# Tuning an antibody Fv against a YdhG-like domain-containing protein

This site on a YdhG-like domain-containing protein posed a problem of polar chemistry. Its helices carried glutamates and arginines side by side, so a binder charge that suited one residue could repel the next. The adjoining loops offered backbone groups in need of well-placed hydrogen-bond partners. Every structure and outcome here was computed, and none was measured.

Target sequence: MATPKEPVTVPTEVSVDDFLAAVPDERRRADAGRLRAIMGEVTGEPAVLWGPSIVGFGSYHYTYDSGRTGDAPLVSFSPRKQHLVVYLMGGFEDRYGRILERLGPHRAGKGCLYLKRLDTVDESALRELIERTARVHQGVDRASRR

Starting Fv: VH: EVQLQQSGPVLVKPGASVKISCKASGYTSTSYFAHWVRQSNGKSLEWIGRIFPRYGDTSYKHNFKDKASLTVDKSSSTAYMELHSLTSEDSAVYYCARGLFSYWGQGTTLTVSS VL: QAVVTQESALTTSPGETVTLTCRSSTGAVTDKHQANWVQEKPDHLFTGLIAGTSYRLPGVPARFSGSLIGDKAALTITGAQTEDEAIYFCALQYNRLYVFGGGTKLTVL

Co-folded model of the target and the binder:
Amino acid sequence: MATPKEPVTVPTEVSVDDFLAAVPDERRRADAGRLRAIMGEVTGEPAVLWGPSIVGFGSYHYTYDSGRTGDAPLVSFSPRKQHLVVYLMGGFEDRYGRILERLGPHRAGKGCLYLKRLDTVDESALRELIERTARVHQGVDRASRR
Amino acid sequence: EVQLQQSGPVLVKPGASVKISCKASGYTSTSYFAHWVRQSNGKSLEWIGRIFPRYGDTSYKHNFKDKASLTVDKSSSTAYMELHSLTSEDSAVYYCARGLFSYWGQGTTLTVSS
Amino acid sequence: QAVVTQESALTTSPGETVTLTCRSSTGAVTDKHQANWVQEKPDHLFTGLIAGTSYRLPGVPARFSGSLIGDKAALTITGAQTEDEAIYFCALQYNRLYVFGGGTKLTVL
């Protein structure tokens, strides 16, 4: 199963503060600010805007079996019209079923966790998903991407 | 309800080692960095290092790499800092702080005196 | 190596707006330094105020805000109150390591 998008995005110099302030929905904006703080605390990395809409933390280099290479944030999120999308690359959807059972309302796809609101989500479970995903990519084997 | 409770004041002679504790309550401590910071005689704060309790990985300010050792006991939600080869220059108040420096312990006064 | 510099002391009055600044010896302070602001009240009572330049931590009064102003990080207290008399430290991150400034003693008269 492929991820929803190919990782073609790169870090920018665009202010994350300005990007998040421009999110029109007040509740989405507040949840995005909270998620930025959570990811910053768990990873110990600065927030960087990747491409037009992905707030990423840290980076790792990957190589596909095809020989294609690139960089990706350790963890990231994007405030979208309908959801907060949390990017948890490296197989969270298969690895962490018990954590997902604790999480509360969500939808999970390959590499993507979709949340409507953070106040309905078990924050401890969310933090654990984020930290375990970041750990997979920090100083360990890069996972093959498909 | 978040609390970081540190061990009490310590008076030791030069050359000794000491272990300071920081017990976390009111939150899931394994999912937050624990920072250690010291303040000498009302001077600026010096960041010593941090540890991530779930995995035990640490980062230290370069000048503290041989001075401090950070560990955790996950079952008791307690972080520890051991300070080695103490000199009078290590006399200070030592603090633990949760990630983002959001909540702080009450401080542990260390006095190194002959 | 990196030195973080703050005003040593500032005086304000209740109801006034005051801005504290935080400068890096390495150049301009940016979002990458993830400025943190911490308040020290008497009896060694430390409390975090701002993280990540501008994120006001839970429970912190709305009169506190963080920003970048020019080449510096800034903490602004809009409508200072007498209980805001304290020492304020900033911390800047450099490659996962932190450096604290010398602290600003704020007097509210």

Numbering runs sequentially along each chain, without an antibody numbering scheme. Binder residues are marked heavy or light, and unmarked residues belong to the target.

In the starting model, heavy CDR-H2 faced E131 and R135, heavy Y32 lay against R127, and heavy F33 and heavy L100 met E41. Light Y55 covered G33 and A37, light D31 hydrogen-bonded to S15, and light R96 paired with E45.

## Heavy R54→E/heavy L100→F

The predicted takeaway for heavy R54→E/heavy L100→F was that binding deteriorated, so the starting design stayed. Reversing the charge in CDR-H2 traded a salt bridge with E131 for one with R132, but put a carboxylate near E128. Heavy F100 kept the leucine's packing on A37 and E41, reached I38 and made a backbone hydrogen bond to E41. Elsewhere, heavy Y55 engaged R132, heavy D57 came close to the like-charged E131, and light R96 lost E45. The electrostatic costs may have outweighed the added packing.

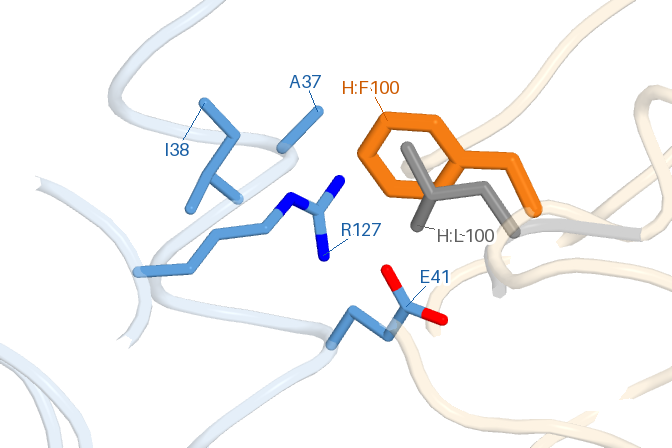
Heavy L100→F near A37, I38 and E41, with the old binder laid onto the new pose (old side chain gray, new orange, target residues blue). These views use one predicted model apiece and draw its polar contacts as dashes; only those that persist from model to model count as bonds in the text.

## Heavy F52→G/light Y55→F

Predicted binding by the heavy F52→G/light Y55→F variant trailed far behind that of the best design so far. No reliable complex emerged, so new contacts could not be read. Glycine removed the ring that had rested on E131, while phenylalanine kept the ring used against G33 and A37 but lacked its hydroxyl. The heavy change was chemically larger, though either could have mattered.

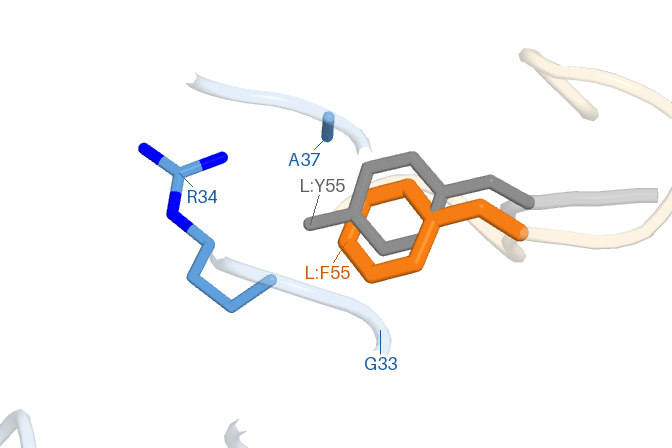
Light Y55→F beside G33, R34 and A37.

## Heavy L100→P/light Y55→S

Once heavy L100→P/light Y55→S was made, the modelled interaction was severely undermined, and the Fv's position became uncertain. Both original side chains had packed on A37, with the leucine also touching E41 and the tyrosine G33. Small helix residues leave room for a bulky partner, which serine could hardly supply. Proline may also have distorted CDR-H3.

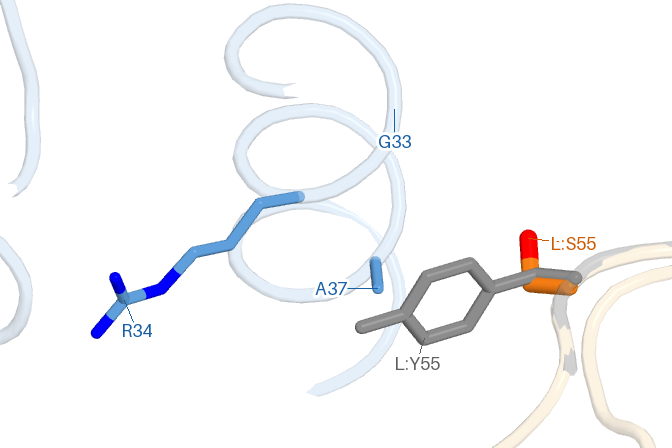
Light Y55→S laid onto the earlier pose, near G33, R34 and A37.

## Heavy R54→I/light Y55→S

When heavy R54→I/light Y55→S was applied, predicted binding went down steeply, leaving no trustworthy pose. Isoleucine could not replace the arginine's salt bridge with E131, and serine again removed the ring over G33 and A37. The shared serine was a suspect in both candidates, but it was not tested alone.

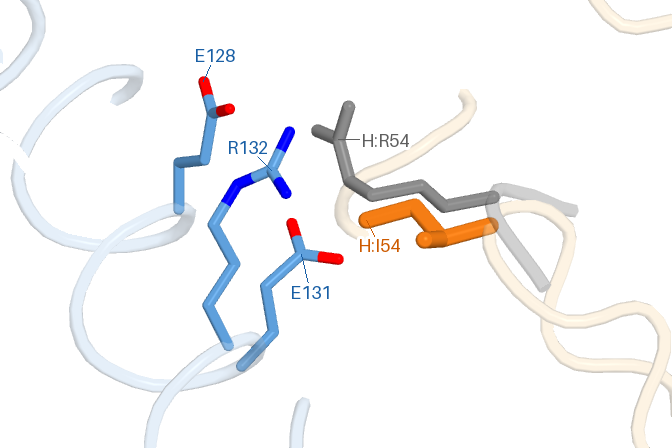
Heavy R54→I laid onto the earlier pose, near E128, E131 and R132.

## Heavy F52→L/heavy D57→P

With heavy F52→L/heavy D57→P introduced, the computed verdict was major impairment, without a dependable docking. Leucine stayed hydrophobic but lacked the flat face that had met E131. Proline removed the carboxylate paired with R135 and would have constrained the backbone, so CDR-H2 may have lost both shape and charge complementarity.

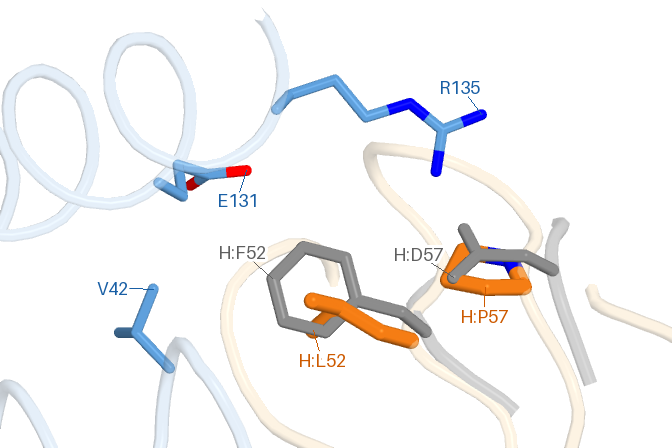
Heavy F52→L/heavy D57→P laid onto the earlier pose, near V42, E131 and R135.

## Heavy R54→H/light K32→Y

The takeaway for heavy R54→H/light K32→Y was a sharp deterioration in predicted binding, with the complex unresolved. Histidine is shorter than arginine and mostly neutral, making it a doubtful partner for E131. Light K32 had only grazed P46, but tyrosine added bulk there and removed another positive charge.

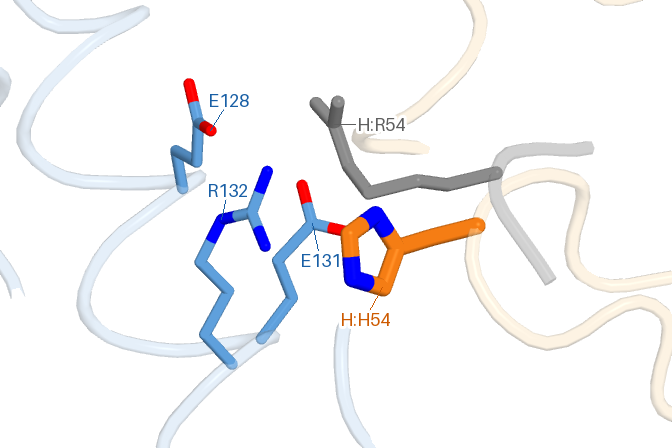
Heavy R54→H laid onto the earlier pose, near E128, E131 and R132.

## Heavy F33→Y/heavy D57→E

Modelled binding by heavy F33→Y/heavy D57→E fell well short of the best design so far, and no credible pose was found. Both mutations were conservative, adding a hydroxyl to the ring on E41 and a methylene to the acid paired with R135. The fit may have been tight, but the earlier contacts did not explain so large a loss.

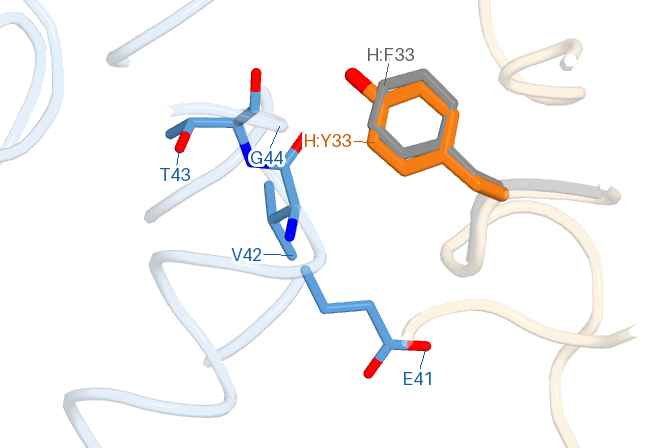
Heavy F33→Y laid onto the earlier pose, near E41, V42, T43 and G44.

## Heavy S31→D/heavy Y55→F

After heavy S31→D/heavy Y55→F, the predicted interaction was badly weakened and its geometry unclear. Heavy S31 had brushed R127 and E131, so an aspartate might have been attracted by one and repelled by the other. Heavy Y55 had packed on R135, and phenylalanine removed its capacity to hydrogen-bond in these polar surroundings.

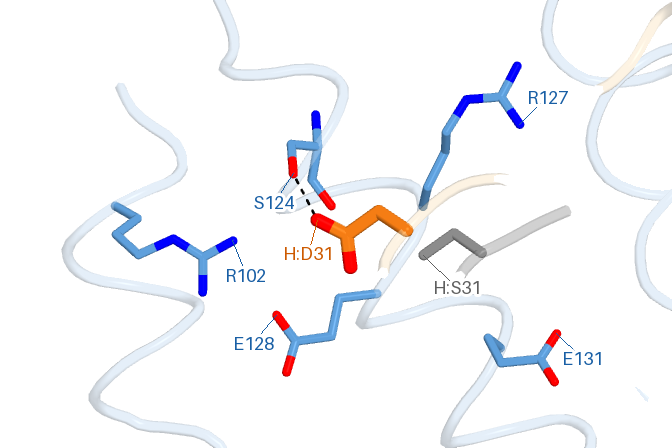
Heavy S31→D near R127, E128 and E131.

## Light K32→G/light Q34→A

Applying light K32→G/light Q34→A sent computed binding far down, and the Fv found no convincing placement. The lysine had made only glancing contact with P46, as had the glutamine with E45 and P46. Such faint contacts did not account for the drop, although truncating both residues might have loosened CDR-L1.

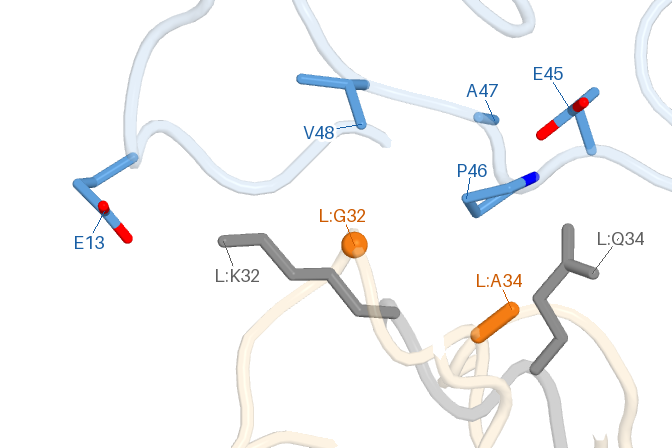
Light K32→G/light Q34→A near E13, E45 and P46.

## Light D31→E/light S54→F

For light D31→E/light S54→F, the predicted verdict was severe impairment, with no firm model of the complex. Light D31 had hydrogen-bonded to S15 while sitting near the like-charged D17. Glutamate retained that charge and may have overshot the hydrogen bond. Phenylalanine put a large nonpolar ring where serine had just skimmed D17.

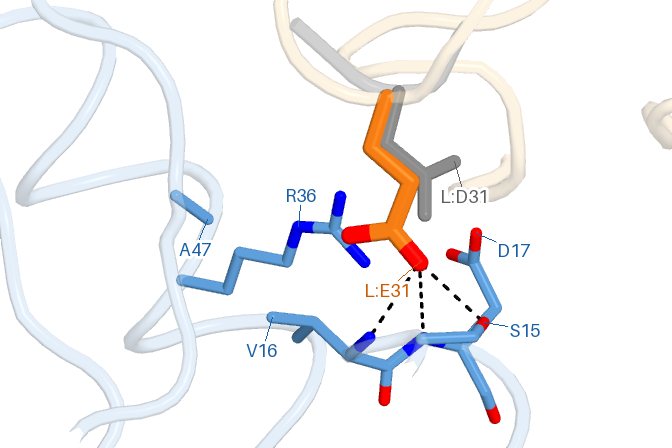
Light D31→E near S15, D17 and R36.

## Light K32→R/light L57→Y

The predicted takeaway for light K32→R/light L57→Y was that binding improved, and both mutations were carried forward. Where lysine had grazed P46, light R32 formed a salt bridge with E13, hydrogen-bonded to the T12 backbone and packed on V48. Its broad guanidinium group plausibly let it serve an acid and a backbone carbonyl together. Light Y57 hydrogen-bonded to E41, whereas the leucine had made no lasting contact.

The interface also shifted. Heavy F33 moved from E41 to G44, heavy R50 bonded to the G44 backbone, and light D31 paired with R36. Heavy R54 lost its packing on E128, and heavy L100 came off A37. Neither mutation could be credited alone.

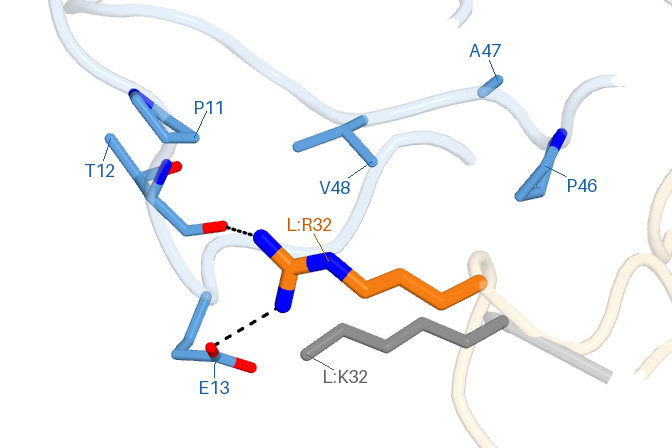
Light K32→R near T12, E13, P46 and V48.

## Heavy R54→Y/light R32→M

Predicted binding by heavy R54→Y/light R32→M lagged far behind the new best design, with no reliable arrangement of the partners. The mutations removed the charges paired with E131 and E13, respectively. Methionine might still have reached V48, but could not donate a hydrogen bond to the T12 backbone.

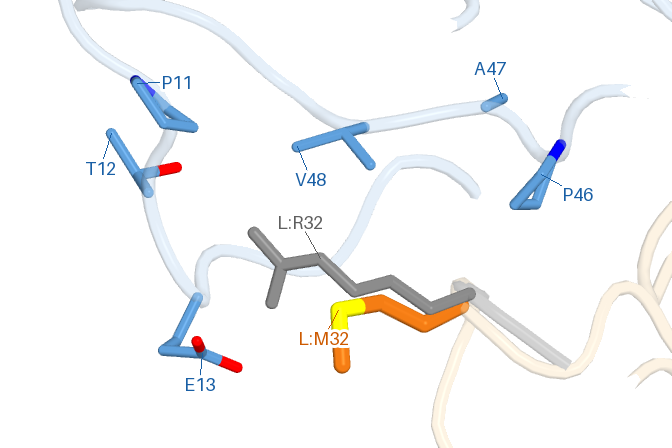
Light R32→M laid onto the earlier pose, near T12, E13 and V48.

## Light D31→F/light Y57→H

Once light D31→F/light Y57→H was made, the computed interaction was greatly undermined and the pose was in doubt. By now light D31 hydrogen-bonded to S15 and the V16 and D17 backbone, packed on V16 and paired with R36. Phenylalanine could supply none of those polar bonds, and histidine may have been too short to reach E41.

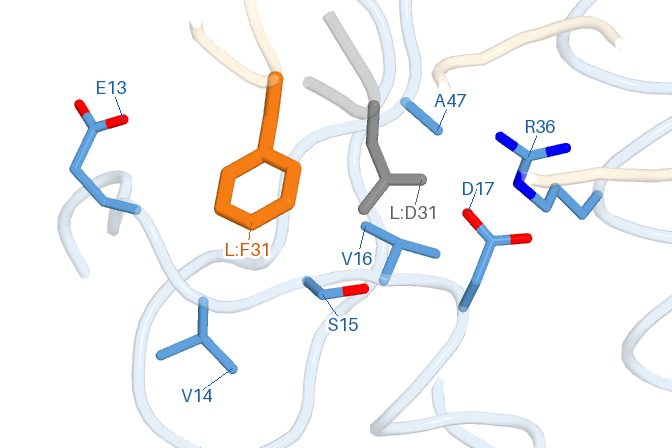
Light D31→F near S15, V16, D17 and R36.

## Light D31→N/light Y98→W

When light D31→N/light Y98→W was applied, predicted binding went up, making this candidate the best design so far. Light N31 gave up the bonds to S15, D17 and R36, kept its packing and backbone hydrogen bond at V16, and added a bond to the A47 backbone. An amide can both donate and accept, and it places no negative charge near D17, which may have offset the lost salt bridge. Light W98 made no persistent contact, where tyrosine had brushed G44. The contacts pointed to the asparagine, but an indirect contribution from the tryptophan remained possible.

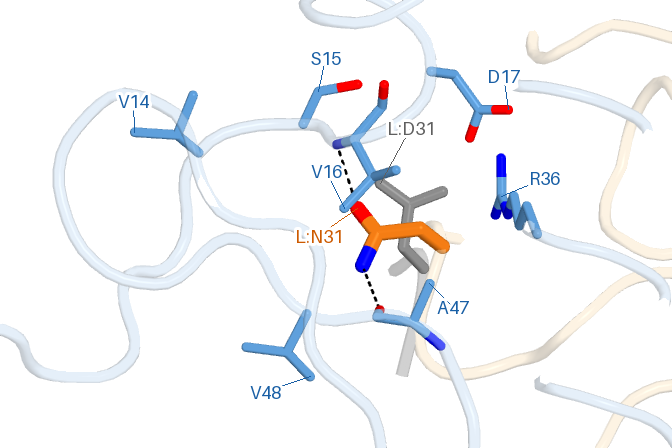
Light D31→N near V16, D17, R36 and A47.

## Heavy F52→M/heavy R54→Y

Introducing heavy F52→M/heavy R54→Y brought a modelled verdict of major impairment, with no settled pose. Both original residues had packed on E131, and the arginine had also balanced its charge. Flexible methionine and neutral tyrosine apparently could not reproduce that combination.

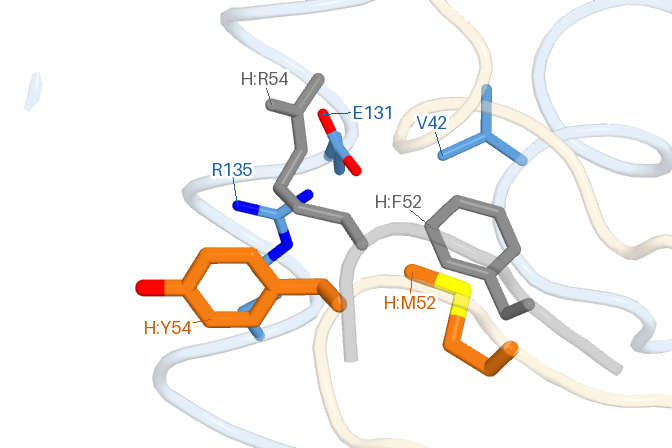
Heavy F52→M/heavy R54→Y near V42, E131 and R135.

## Heavy Y32→F/light R32→V

The takeaway for heavy Y32→F/light R32→V was that predicted binding deteriorated markedly. Heavy F32 still packed on E41 and R127 but lost the tyrosine's hydrogen bond to R127. Light V32 rested on P46 and gave up T12, E13 and V48. Packing alone seemed a poor substitute for the polar bonds.

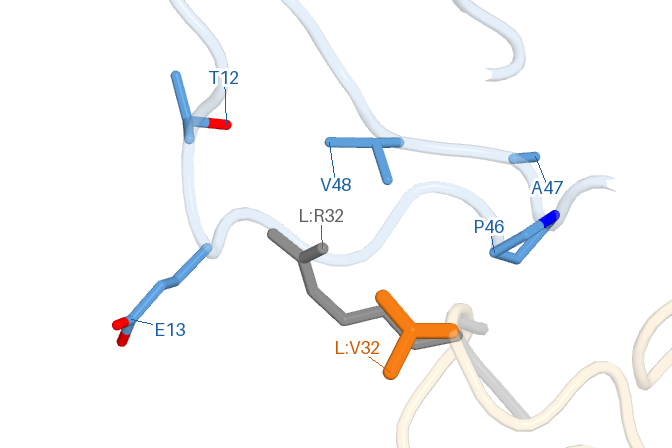
Light R32→V near T12, E13, P46 and V48.

## Light S54→N/light Q93→F

Computed binding by light S54→N/light Q93→F trailed the best design so far by a wide margin. Light N54 stayed peripheral, brushing R36 as well as D17, while light T53 gained a hydrogen bond to D17. Light F93 packed on P46 but lost the glutamine's hydrogen bond to the G44 backbone, the most visible cost and a possible cause.

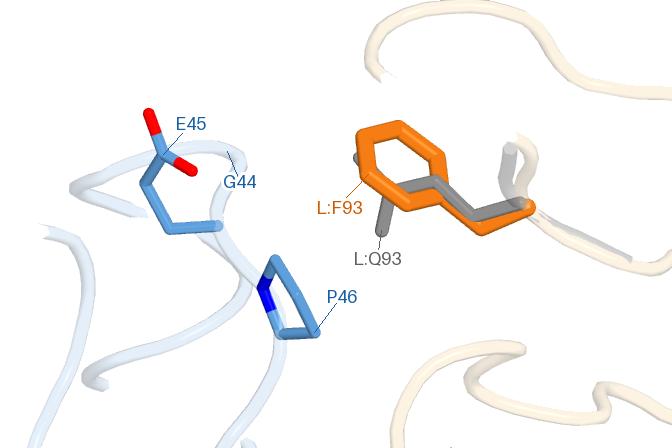
Light Q93→F near G44, E45 and P46.

## The resulting design

The best design overall carried light D31→N/light K32→R/light L57→Y/light Y98→W and an unchanged heavy chain. Its interface was modelled with confidence, and its predicted binding was far better than the start's.

Final Fv: VH: EVQLQQSGPVLVKPGASVKISCKASGYTSTSYFAHWVRQSNGKSLEWIGRIFPRYGDTSYKHNFKDKASLTVDKSSSTAYMELHSLTSEDSAVYYCARGLFSYWGQGTTLTVSS VL: QAVVTQESALTTSPGETVTLTCRSSTGAVTNRHQANWVQEKPDHLFTGLIAGTSYRYPGVPARFSGSLIGDKAALTITGAQTEDEAIYFCALQYNRLWVFGGGTKLTVL

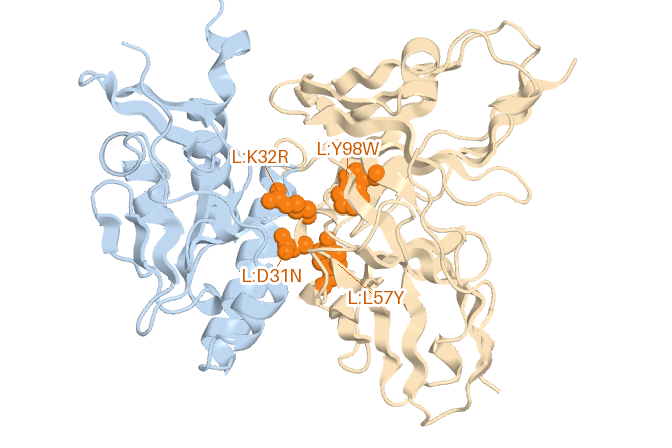
The whole final complex, with the target pale blue, the binder pale orange and side chains that differ from the start as orange spheres.

## What this target wanted

The predictions favored polar side chains that could reach loop backbone: a compact neutral amide at light 31 for V16 and A47, arginine at light 32 for T12 and E13, and light Q93 and heavy R50 for G44. Light Y57 and light W98 arrived with predicted gains, but neither featured among the final contacts.

On the helices, the models favored heavy F52 and heavy R54 against E131, supported by hydrogen bonds from heavy S31 and heavy Y55, and the short acid heavy D57 against R135. Heavy Y32 offered R127 both a ring and a hydroxyl. Heavy L100 packed on E41, heavy F33 on T43 and G44, and light Y55 on G33, R34 and A37.

The predictions argued against stripping aromatic rings, placing acids near target acids, putting proline in contact loops, and trading salt bridges or backbone hydrogen bonds for nonpolar bulk. Because mutations always came in pairs, these preferences remained inferences about individual positions.